What a binder needs on a DUF6188 family protein

The target, a DUF6188 family protein from Intrasporangium (possibly one domain of it): MIPSLSDKVLEIAKLDFALMLWTEDNWQITLAGDAVIRRPDHVAERVDTTAQEDQPPESVRALIGRKITGLSVSDRGDLTLSLDDIVIECPVGVDYESWQLNGPRGEIIVCGPGGRLTEWGPRRD
The starting binder, a minibinder of 64 residues: QRFNPFQLLMFYARKKIKKLGSAEKAIKLFEKIIEIIKELREKNLEPTEEDFKKLGIEDFNLDR

The two are predicted to dock like this:
């Protein structure tokens, strides 16, 4: 079950061997595959997920404060995240996790190589 | 914000995977990670240092 995450606001965005995003209420979206950021009036900007940068590029920093308006996963496992008119795409990869979602109650969804999803619901006490 | 312990496991494994340069080795490591997470979640446990060591992860910080 893919959470919609709609109306949650991104508080933190980092580039640390993945595009890593946190919401104000502690959902985490990790895009470790070949992520692309699409913004109005910009060329598509590929995120270098092989990098770790203390100061992420402007295209990543621009995500902070934005509200999630959509989250979807294709039948193949490709993830699309919408922040109003900004769209982030993370296609499924073949090597390792392509993306994961982690929730504040211990929810885990991992998209593994080839798009195989593994899911755990909220952690019990 | 802090990583939860399962995020840390996946994070440090991702760092190791990015260094391996072999898709076959990366897939095998990923499969081991999923098996460890499944066992831990079934027992309602969190990863410990021993779980990181089982994956060959030596340079980690659980308080990240």
């Amino acid at each position: 079950m893919i959470p919609s995450l709609s109306d949650k606001v991104l508080e933190i965005a980092k580039l640390d061997f993945a595009l890593m995003l946190w919401t104000e209420d502690n959902w985490q979206i990790t895009l470790a595959g070949d992520a692309v950021i699409r913004r109005p009036d910009h060329v598509a900007e590929r995120v270098d997920t092989t990098a770790q940068e203390d100061q992420p590029p402007e295209s990543v920093r621009a995500l902070i404060g934005r509200k999630i308006t959509g989250l979807s996963v294709s039948d193949r496992g490709d993830l699309t995240l919408s922040l109003d008119d900004i769209v982030i795409e993370c296609p499924v990869g073949v090597d390792y996790e392509s993306w994961q979602l982690n929730g504040p109650r211990g929810e885990i969804i991992v998209c593994g190589p080839g798009g195989r999803l593994t899911e755990w619901g909220p952690r019990r006490d | 914000q802090r990583f939860n312990p399962f995020q840390l496991l996946m994070f440090y494994a991702r760092k190791k995977i990015k260094k391996l340069g072999s898709a076959e080795k990366a897939i095998k490591l990923f499969e081991k990670i999923i098996e460890i997470i499944k066992e831990l979640r079934e027992k309602n446990l969190e990863p410990t240092e021993e779980d990181f060591k089982k994956l060959g992860i030596e340079d980690f910080n659980l308080d990240r």

What does the binder meet on this surface? Much of the site is strand. At one end the target shows Ile12, Met20 and Trp22 beside polar Asn26 and Gln28; at the other, Ile108, Val110 and Trp120. Loops add acidic Asp16, Asp95 and Glu97, and basic Arg123 and Arg124. The starting binder lays an N-terminal loop, two helices and a later loop across all this. Every structure and every outcome here is computed, not measured, and may be mistaken. Each design below changes the baseline, meaning the best design so far.

1. What happens with lysine in place of Glu46 and methionine in place of Arg64, both in binder loops? Predicted affinity is about the same, and the baseline stays. Glu46 forms a salt bridge with the target's Arg123, while Lys46 only grazes Arg123 and Asp125. Arg64 pairs with the target's Asp16, and Met64 finds no lasting partner. Two opposite-charge pairs vanish at no predicted cost, perhaps because they sit in loops at the edge of the contact.

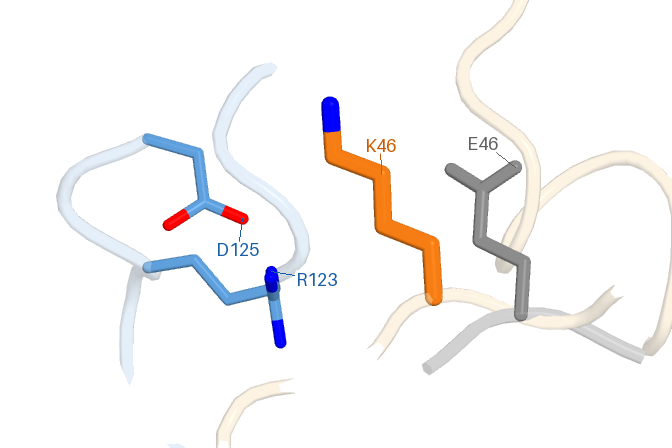
Lysine (orange) in place of Glu46 (gray), with the target's Arg123 and Asp125 in blue. Only one of the repeated predictions is pictured each time, with dashes for its possible hydrogen bonds; a bond that most other predictions lack is treated as absent in the text.

2. Can helix 1 take leucine in place of Gln7 together with arginine in place of Phe11? This pair is predicted to weaken binding, so the baseline is kept. Gln7 hydrogen-bonds to the target's Gln28 and touches Asn102; Leu7 loses that bond and leans on Met20, Gln28 and Gln100. Phe11 rests against the target's Asp16, and Arg11 adds a salt bridge to it. A new charge pair would seem welcome, so the contacts do not explain the result.

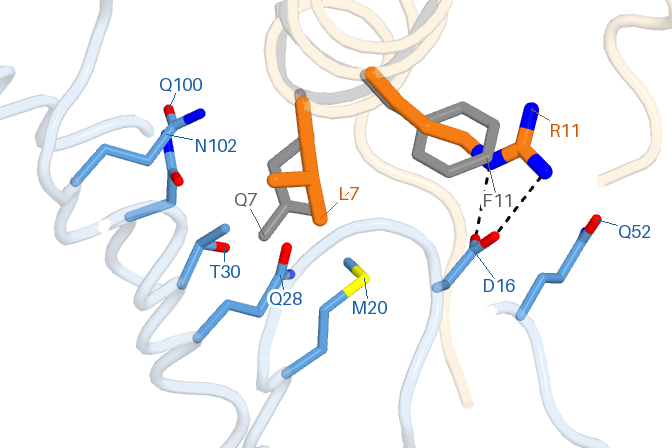
Leucine in place of Gln7 and arginine in place of Phe11, near the target's Asp16, Met20, Gln28 and Gln100.

3. What if tyrosine stands in place of Lys18, in helix 1, and also in place of Leu45, in a loop? The modelled interface deteriorates, and the baseline is unchanged. The side chain of Lys18 hydrogen-bonds to the target's backbone at Ala32 and Thr49. Tyr18 gives up both bonds and settles on Phe17 and Thr50. Leu45 merely grazes Arg123, and Tyr45 holds nothing steadily. The lost hydrogen bonds at position 18 may matter, though the two substitutions are not separated.

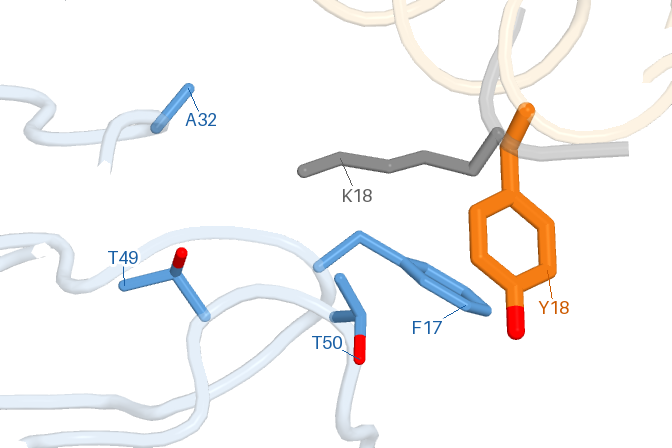
Tyrosine in place of Lys18, near the target's Phe17, Ala32, Thr49 and Thr50.

4. Does it help to put lysine in place of Asn4, in the first loop, and aspartate in place of Phe11, in helix 1? Neither help nor harm is predicted, and the baseline stands. Asn4 hardly meets the target's Asn102, whereas the side chain of Lys4 hydrogen-bonds to the backbone of Asn26. Phe11 sits on Asp16; Asp11 has only light contact with Met20, Gln28 and Gln100. A gain at one position may offset a loss at the other, but the pair cannot show it.

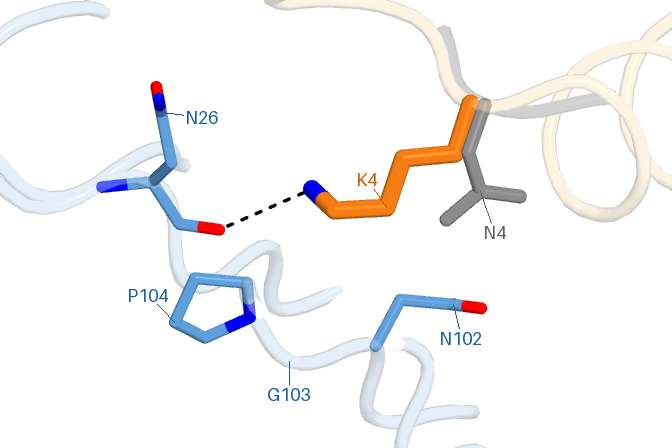
Lysine in place of Asn4, near the target's Asn26, Asn102, Gly103 and Pro104.

5. How does the surface receive isoleucine in place of Gln7, in helix 1, and arginine in place of Ile27, in helix 2? The two are predicted to be harmless together, leaving the baseline in place. Ile7 still touches the target's Gln28 and Asn102 but loses the hydrogen bond to Gln28. Arg27 keeps Ile27's contact with Asp95, adds a hydrogen bond to the backbone of Val94 and reaches Pro113. The longer, polar side chain may make up for the bond lost at position 7.

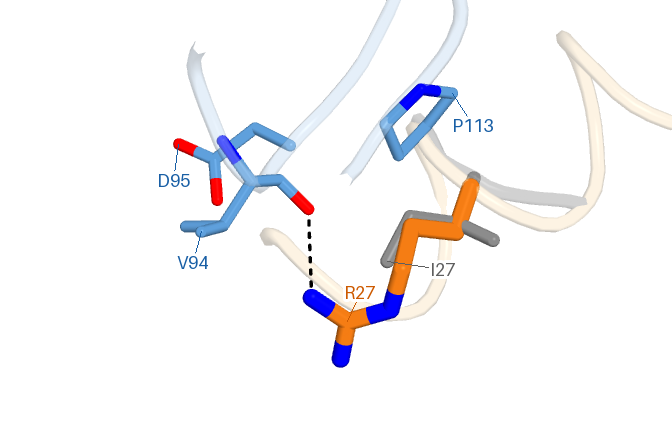
Arginine in place of Ile27, near the target's Val94, Asp95 and Pro113.

6. Would more polar side chains suit the helices, with asparagine in place of Met10 and histidine in place of Ala23? Predicted affinity is lower, and the baseline does not move. Met10, in helix 1, lies on the target's Gln100; Asn10 stays there and even gains a hydrogen bond to it. Ala23, in helix 2, touches Asp95, and His23 adds a hydrogen bond to Asp95 and contact with Val94. The contacts grow, then, while the prediction falls. One possible reason is that Asn10 is smaller and less greasy than methionine.

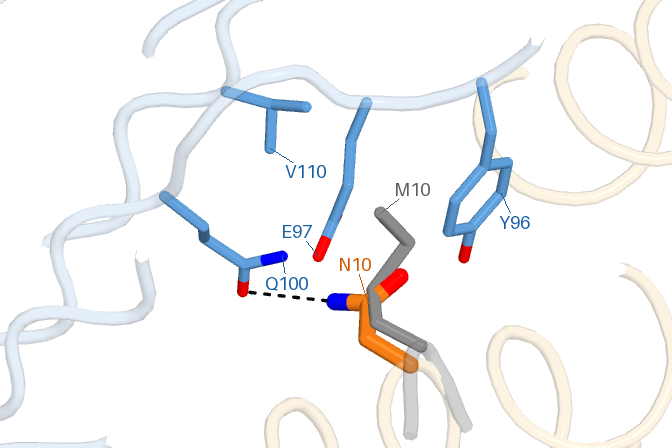
Asparagine in place of Met10, near the target's Tyr96, Glu97, Gln100 and Val110.

7. What follows from glutamate in place of Gln1, at the very start of the binder, and glutamine in place of Lys18, in helix 1? Together they are predicted to be harmful, and the baseline remains. Gln1 lies on the target's Ile12 and Trp22 and hydrogen-bonds to Asn26; Glu1 keeps only a faint touch on Ile12. Gln18 loses both of Lys18's hydrogen bonds to the target's backbone, at Ala32 and Thr49, perhaps because it is shorter. Either loss could contribute.

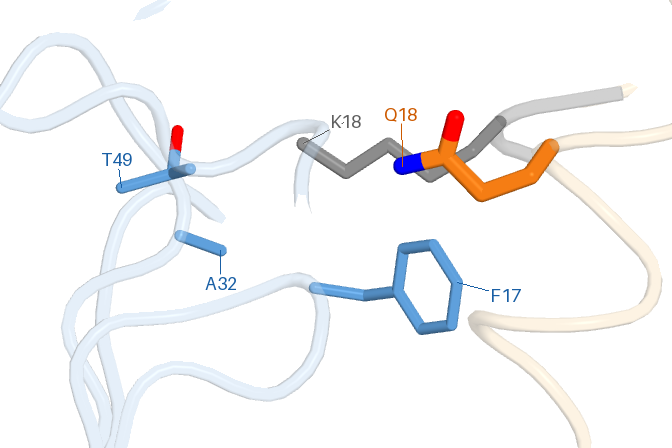
Glutamine in place of Lys18, near the target's Phe17, Ala32 and Thr49.

8. What does phenylalanine do in place of Met10, in helix 1, alongside lysine in place of Ala26, in helix 2? The pair is predicted to strengthen binding, and this design becomes the baseline. Met10 touches only the target's Gln100, while Phe10 also reaches Glu97 and Val110, and its backbone hydrogen-bonds to Tyr96. Ala26 brushes Asp95 and Tyr96; Lys26 forms a salt bridge with Asp95. A larger greasy ring and an opposite charge both look plausible as causes, and nothing here divides the credit.

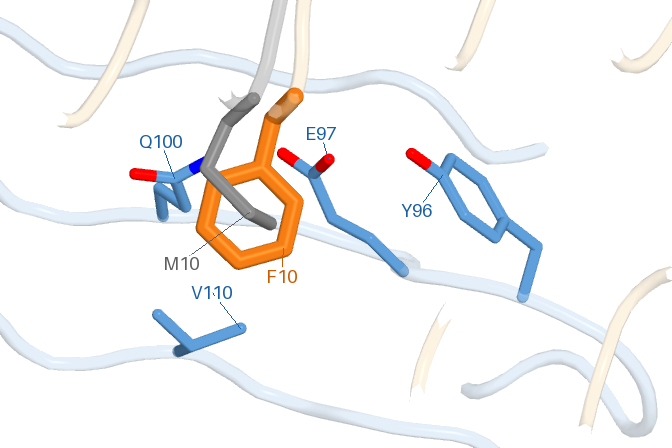
Phenylalanine in place of Met10, near the target's Tyr96, Glu97, Gln100 and Val110.

9. Is there room to adjust the end of helix 2, with leucine in place of Ile37 and arginine in place of Lys38? The prediction barely stirs, so the baseline is retained. Leu37 rests on the target's Trp120 just as Ile37 does. Arg38 lies on Trp120 more firmly than Lys38, but Ile34 loses its own contact with that tryptophan. Each substitution keeps the character of the side chain it replaces, which may be why so little changes.

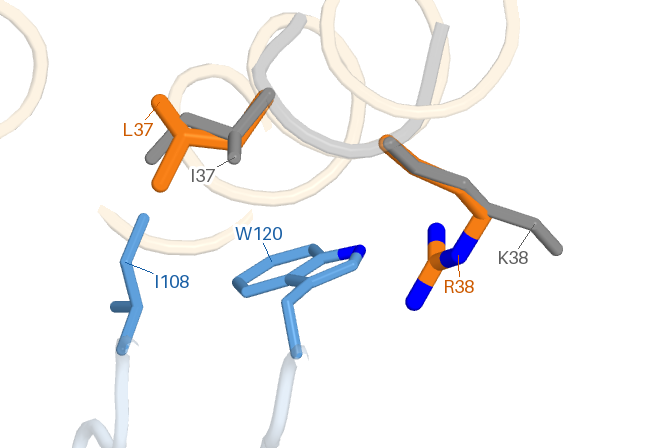
Leucine in place of Ile37 and arginine in place of Lys38, near the target's Ile108 and Trp120.

10. And if helix 2 carries arginine in place of Ala23 and tyrosine in place of Arg41? Predicted affinity holds level, and the baseline is not replaced. Arg23 gains a salt bridge with the target's Asp95. Arg41 hydrogen-bonds to the backbone of Gly106 and Gly121 and lies on Trp120, with the like charge of Arg123 nearby. Tyr41 keeps the bond at Gly106 and the contact with Trp120, and adds Ile108 and Arg123. Its aromatic ring may repay the bond it loses.

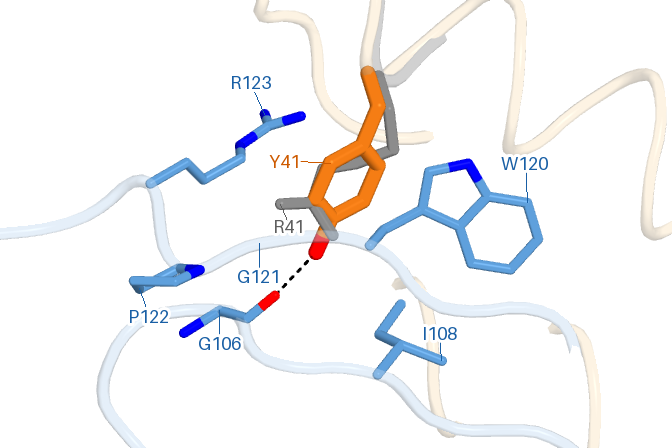
Tyrosine in place of Arg41, near the target's Gly106, Ile108, Trp120 and Arg123.

11. Can position 37, within helix 2, accept proline in place of Ile37, with methionine in place of Glu46 in the loop beyond? The complex is predicted to be destabilized, and the baseline stays put. Pro37 still lies on the target's Trp120, and Met46 grazes Arg123 much as Glu46 does in this baseline. Farther off, Gln7 loses its hold on Asn102, and Phe10 its backbone hydrogen bond to Tyr96. Proline tends to disturb helices, a likely reason that local contacts would not reveal.

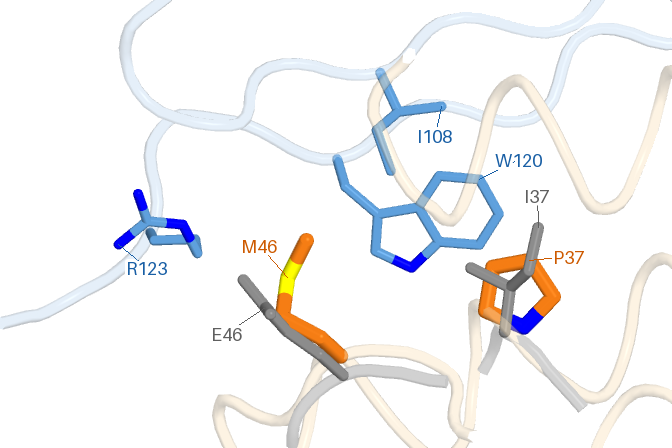
Proline in place of Ile37 and methionine in place of Glu46, near the target's Ile108, Trp120 and Arg123.

12. How much do two isoleucines of helix 2 matter, with phenylalanine in place of Ile27 and threonine in place of Ile34? Very little, by this prediction: affinity is about the same and the baseline persists. Ile27 touches the target's Asp95 and Pro113, but Phe27 only skims Arg116. Ile34 lies on Thr118 and Trp120, and Thr34 scarcely meets Trp120. Contacts gained by Asn4 with Gln28 and Asn102 may offset these losses.

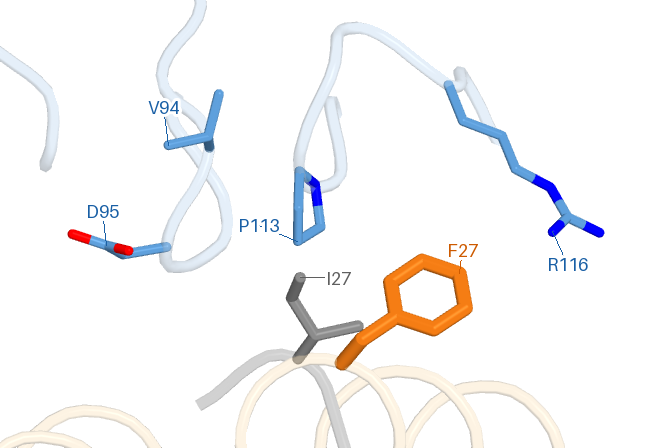
Phenylalanine in place of Ile27, near the target's Val94, Asp95, Pro113 and Arg116.

13. What comes of methionine in place of Phe3, in the first loop, and tyrosine in place of Phe11, in helix 1? The modelled interface improves, and the baseline now carries both. Met3 touches the target's Met20, as Phe3 does. Phe11 contacts Asp16 alone, whereas Tyr11 hydrogen-bonds to Asp16 and also touches Phe17 and Met20. Tyrosine keeps the aromatic ring and adds a polar hydroxyl, which may suit this mixed patch, although the substitution at position 3 arrives with it.

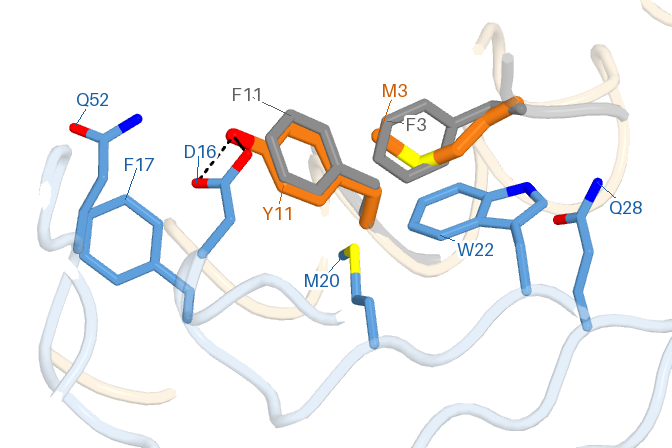
Tyrosine in place of Phe11 and methionine in place of Phe3, near the target's Asp16, Phe17 and Met20.

14. Would helix 1 do well with phenylalanine in place of Arg14 and methionine in place of Ile17? Binding is predicted to weaken, and the baseline is left alone. Arg14 hydrogen-bonds to the target's backbone at Phe17 and forms a salt bridge with Glu97. Phe14 has neither, though it touches Phe17, Ala32 and Tyr96. Met17 stays on Tyr96, as Ile17 does. The loss of a positive charge facing Glu97 is a reasonable suspect.

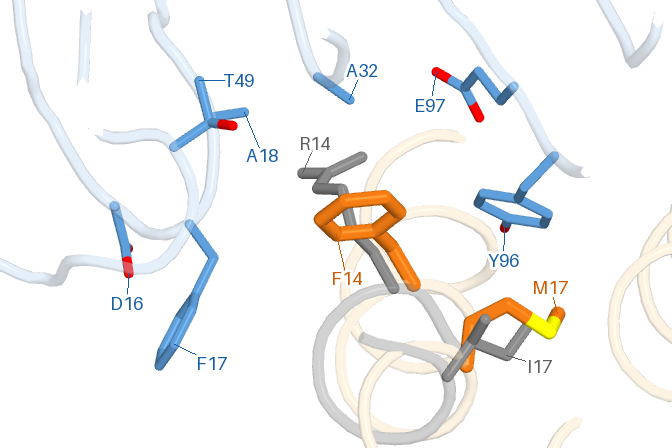
Phenylalanine in place of Arg14 and methionine in place of Ile17, near the target's Phe17, Ala32, Tyr96 and Glu97.

15. Does anything shift with tyrosine in place of Phe6, in helix 1, and serine in place of Lys26, in helix 2? Hardly: the two are predicted to be harmless, and the baseline is kept. Tyr6 remains on the target's Ile108 and adds Arg123. Ser26 loses the salt bridge with Asp95 and only skims Asp95 and Tyr96. Tyrosine's retained ring and extra contact may balance the missing charge, but the pair leaves that open.

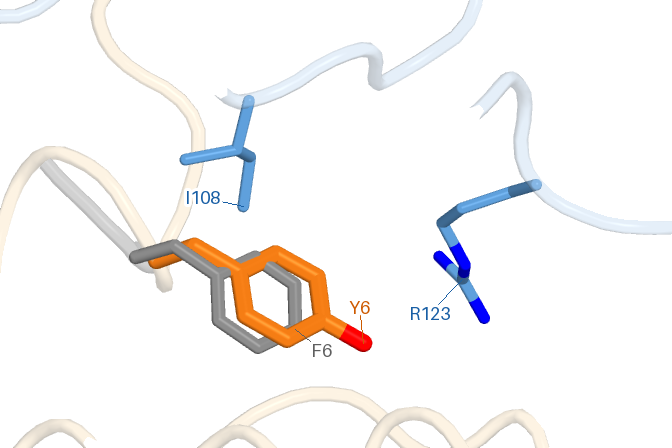
Tyrosine in place of Phe6, near the target's Ile108 and Arg123.

16. What if both helices gain negative charge, with glutamate in place of Lys18 and in place of Ala23? Predicted affinity is much the same, and the baseline holds. In this baseline's model Lys18 touches only the target's Thr50, without its earlier hydrogen bonds, and Glu18 merely grazes that residue. Glu23 stays against Asp95, as Ala23 does. Like charges there might be expected to repel, yet no penalty appears, and the contacts do not say why.

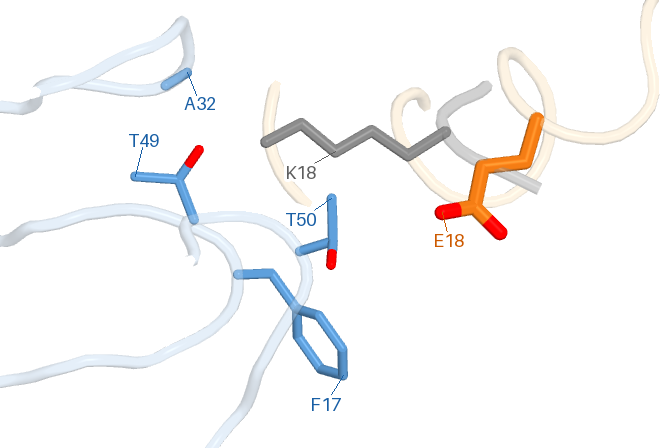
Glutamate in place of Lys18, near the target's Phe17, Ala32, Thr49 and Thr50.

17. What is the effect in helix 2 of leucine in place of Phe30 and threonine in place of Arg41? Predicted affinity is far lower, and the baseline survives. Phe30 lies across the target's Glu97, Val110, Gly112 and Pro113; Leu30 loses Val110 and Gly112. Thr41 still touches Trp120 but drops both of Arg41's hydrogen bonds, to the backbone of Gly106 and Gly121. Both newcomers are smaller and may cover the surface less well, but their shares of the large loss are unknown.

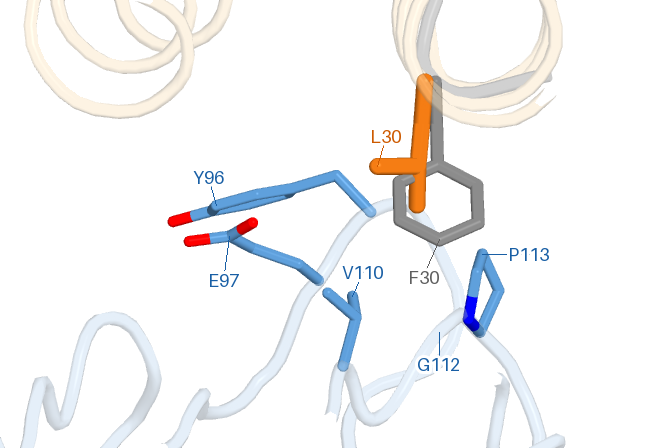
Leucine in place of Phe30, near the target's Glu97, Val110, Gly112 and Pro113.

18. Finally, what do serine in place of Gln1, at the first position, and valine in place of Ile37, in helix 2, bring about? Together they are predicted to be helpful, and they join the baseline. Gln1 touches the target's Ile12 and Trp22, while Ser1 has no steady contact. Neighbouring Arg2 takes over there, touching both residues and forming a salt bridge with Glu11. Val37 stays on Trp120. Arg2's new charge pair may explain the gain, even though Phe10 loses some contacts.

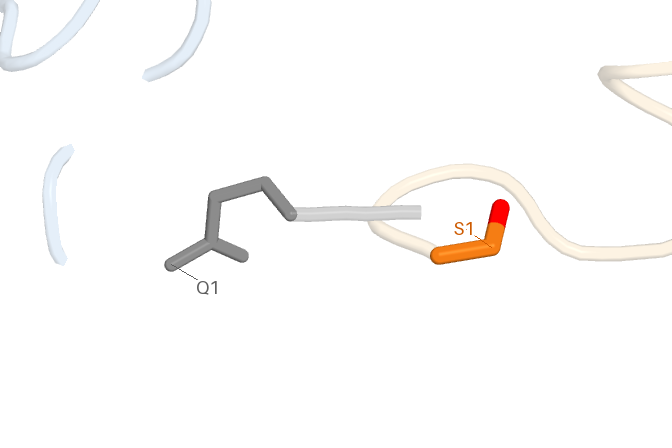
Serine in place of Gln1, the old binder laid onto the new pose; no target residue is close enough to be drawn.

That last design is the overall best, predicted to bind far better than the start: SRMNPFQLLFYYARKKIKKLGSAEKKIKLFEKIIEIVKELREKNLEPTEEDFKKLGIEDFNLDR

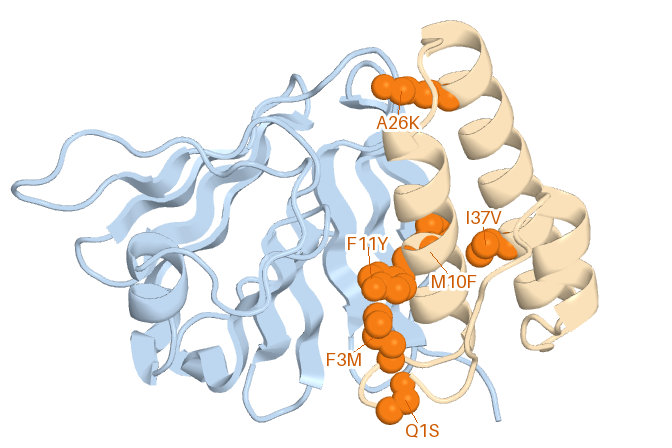
The whole final complex, target pale blue and binder pale orange, with the side chains that differ from the start as orange spheres.

What, then, does this target want from a binder? The predictions favor a large aromatic side chain at position 10, over the target's Gln100 and Ile108; phenylalanine came with a gain and asparagine with a loss, each beside another substitution. At position 11 they favor tyrosine, whose ring and hydroxyl meet Asp16 and Met20. Arginine there came with a loss despite its salt bridge, so charge pairing alone is no guarantee.

Phe30 is best kept over Val110, Gly112 and Pro113, and Arg41 is best not cut down to something small, since the steepest fall came when both shrank. Tyrosine at 41 looked tolerable. Position 37 wants a modest greasy side chain against Trp120: valine and leucine both seem acceptable, while proline is best avoided within the helix. Positive charge suits position 14, near Glu97, and position 2, near Glu11. Lysine at 18 seems useful when it hydrogen-bonds to the backbone at Ala32 and Thr49, though glutamate did no predicted harm in a model without those bonds.

Other places look forgiving. Position 27 accepted arginine or phenylalanine, and position 23 accepted arginine or glutamate. Lysine at 26 pairs with Asp95, but serine cost nothing visible alongside tyrosine at 6. Because substitutions always came in pairs, each of these lessons is a lead to test one change at a time, not a settled rule.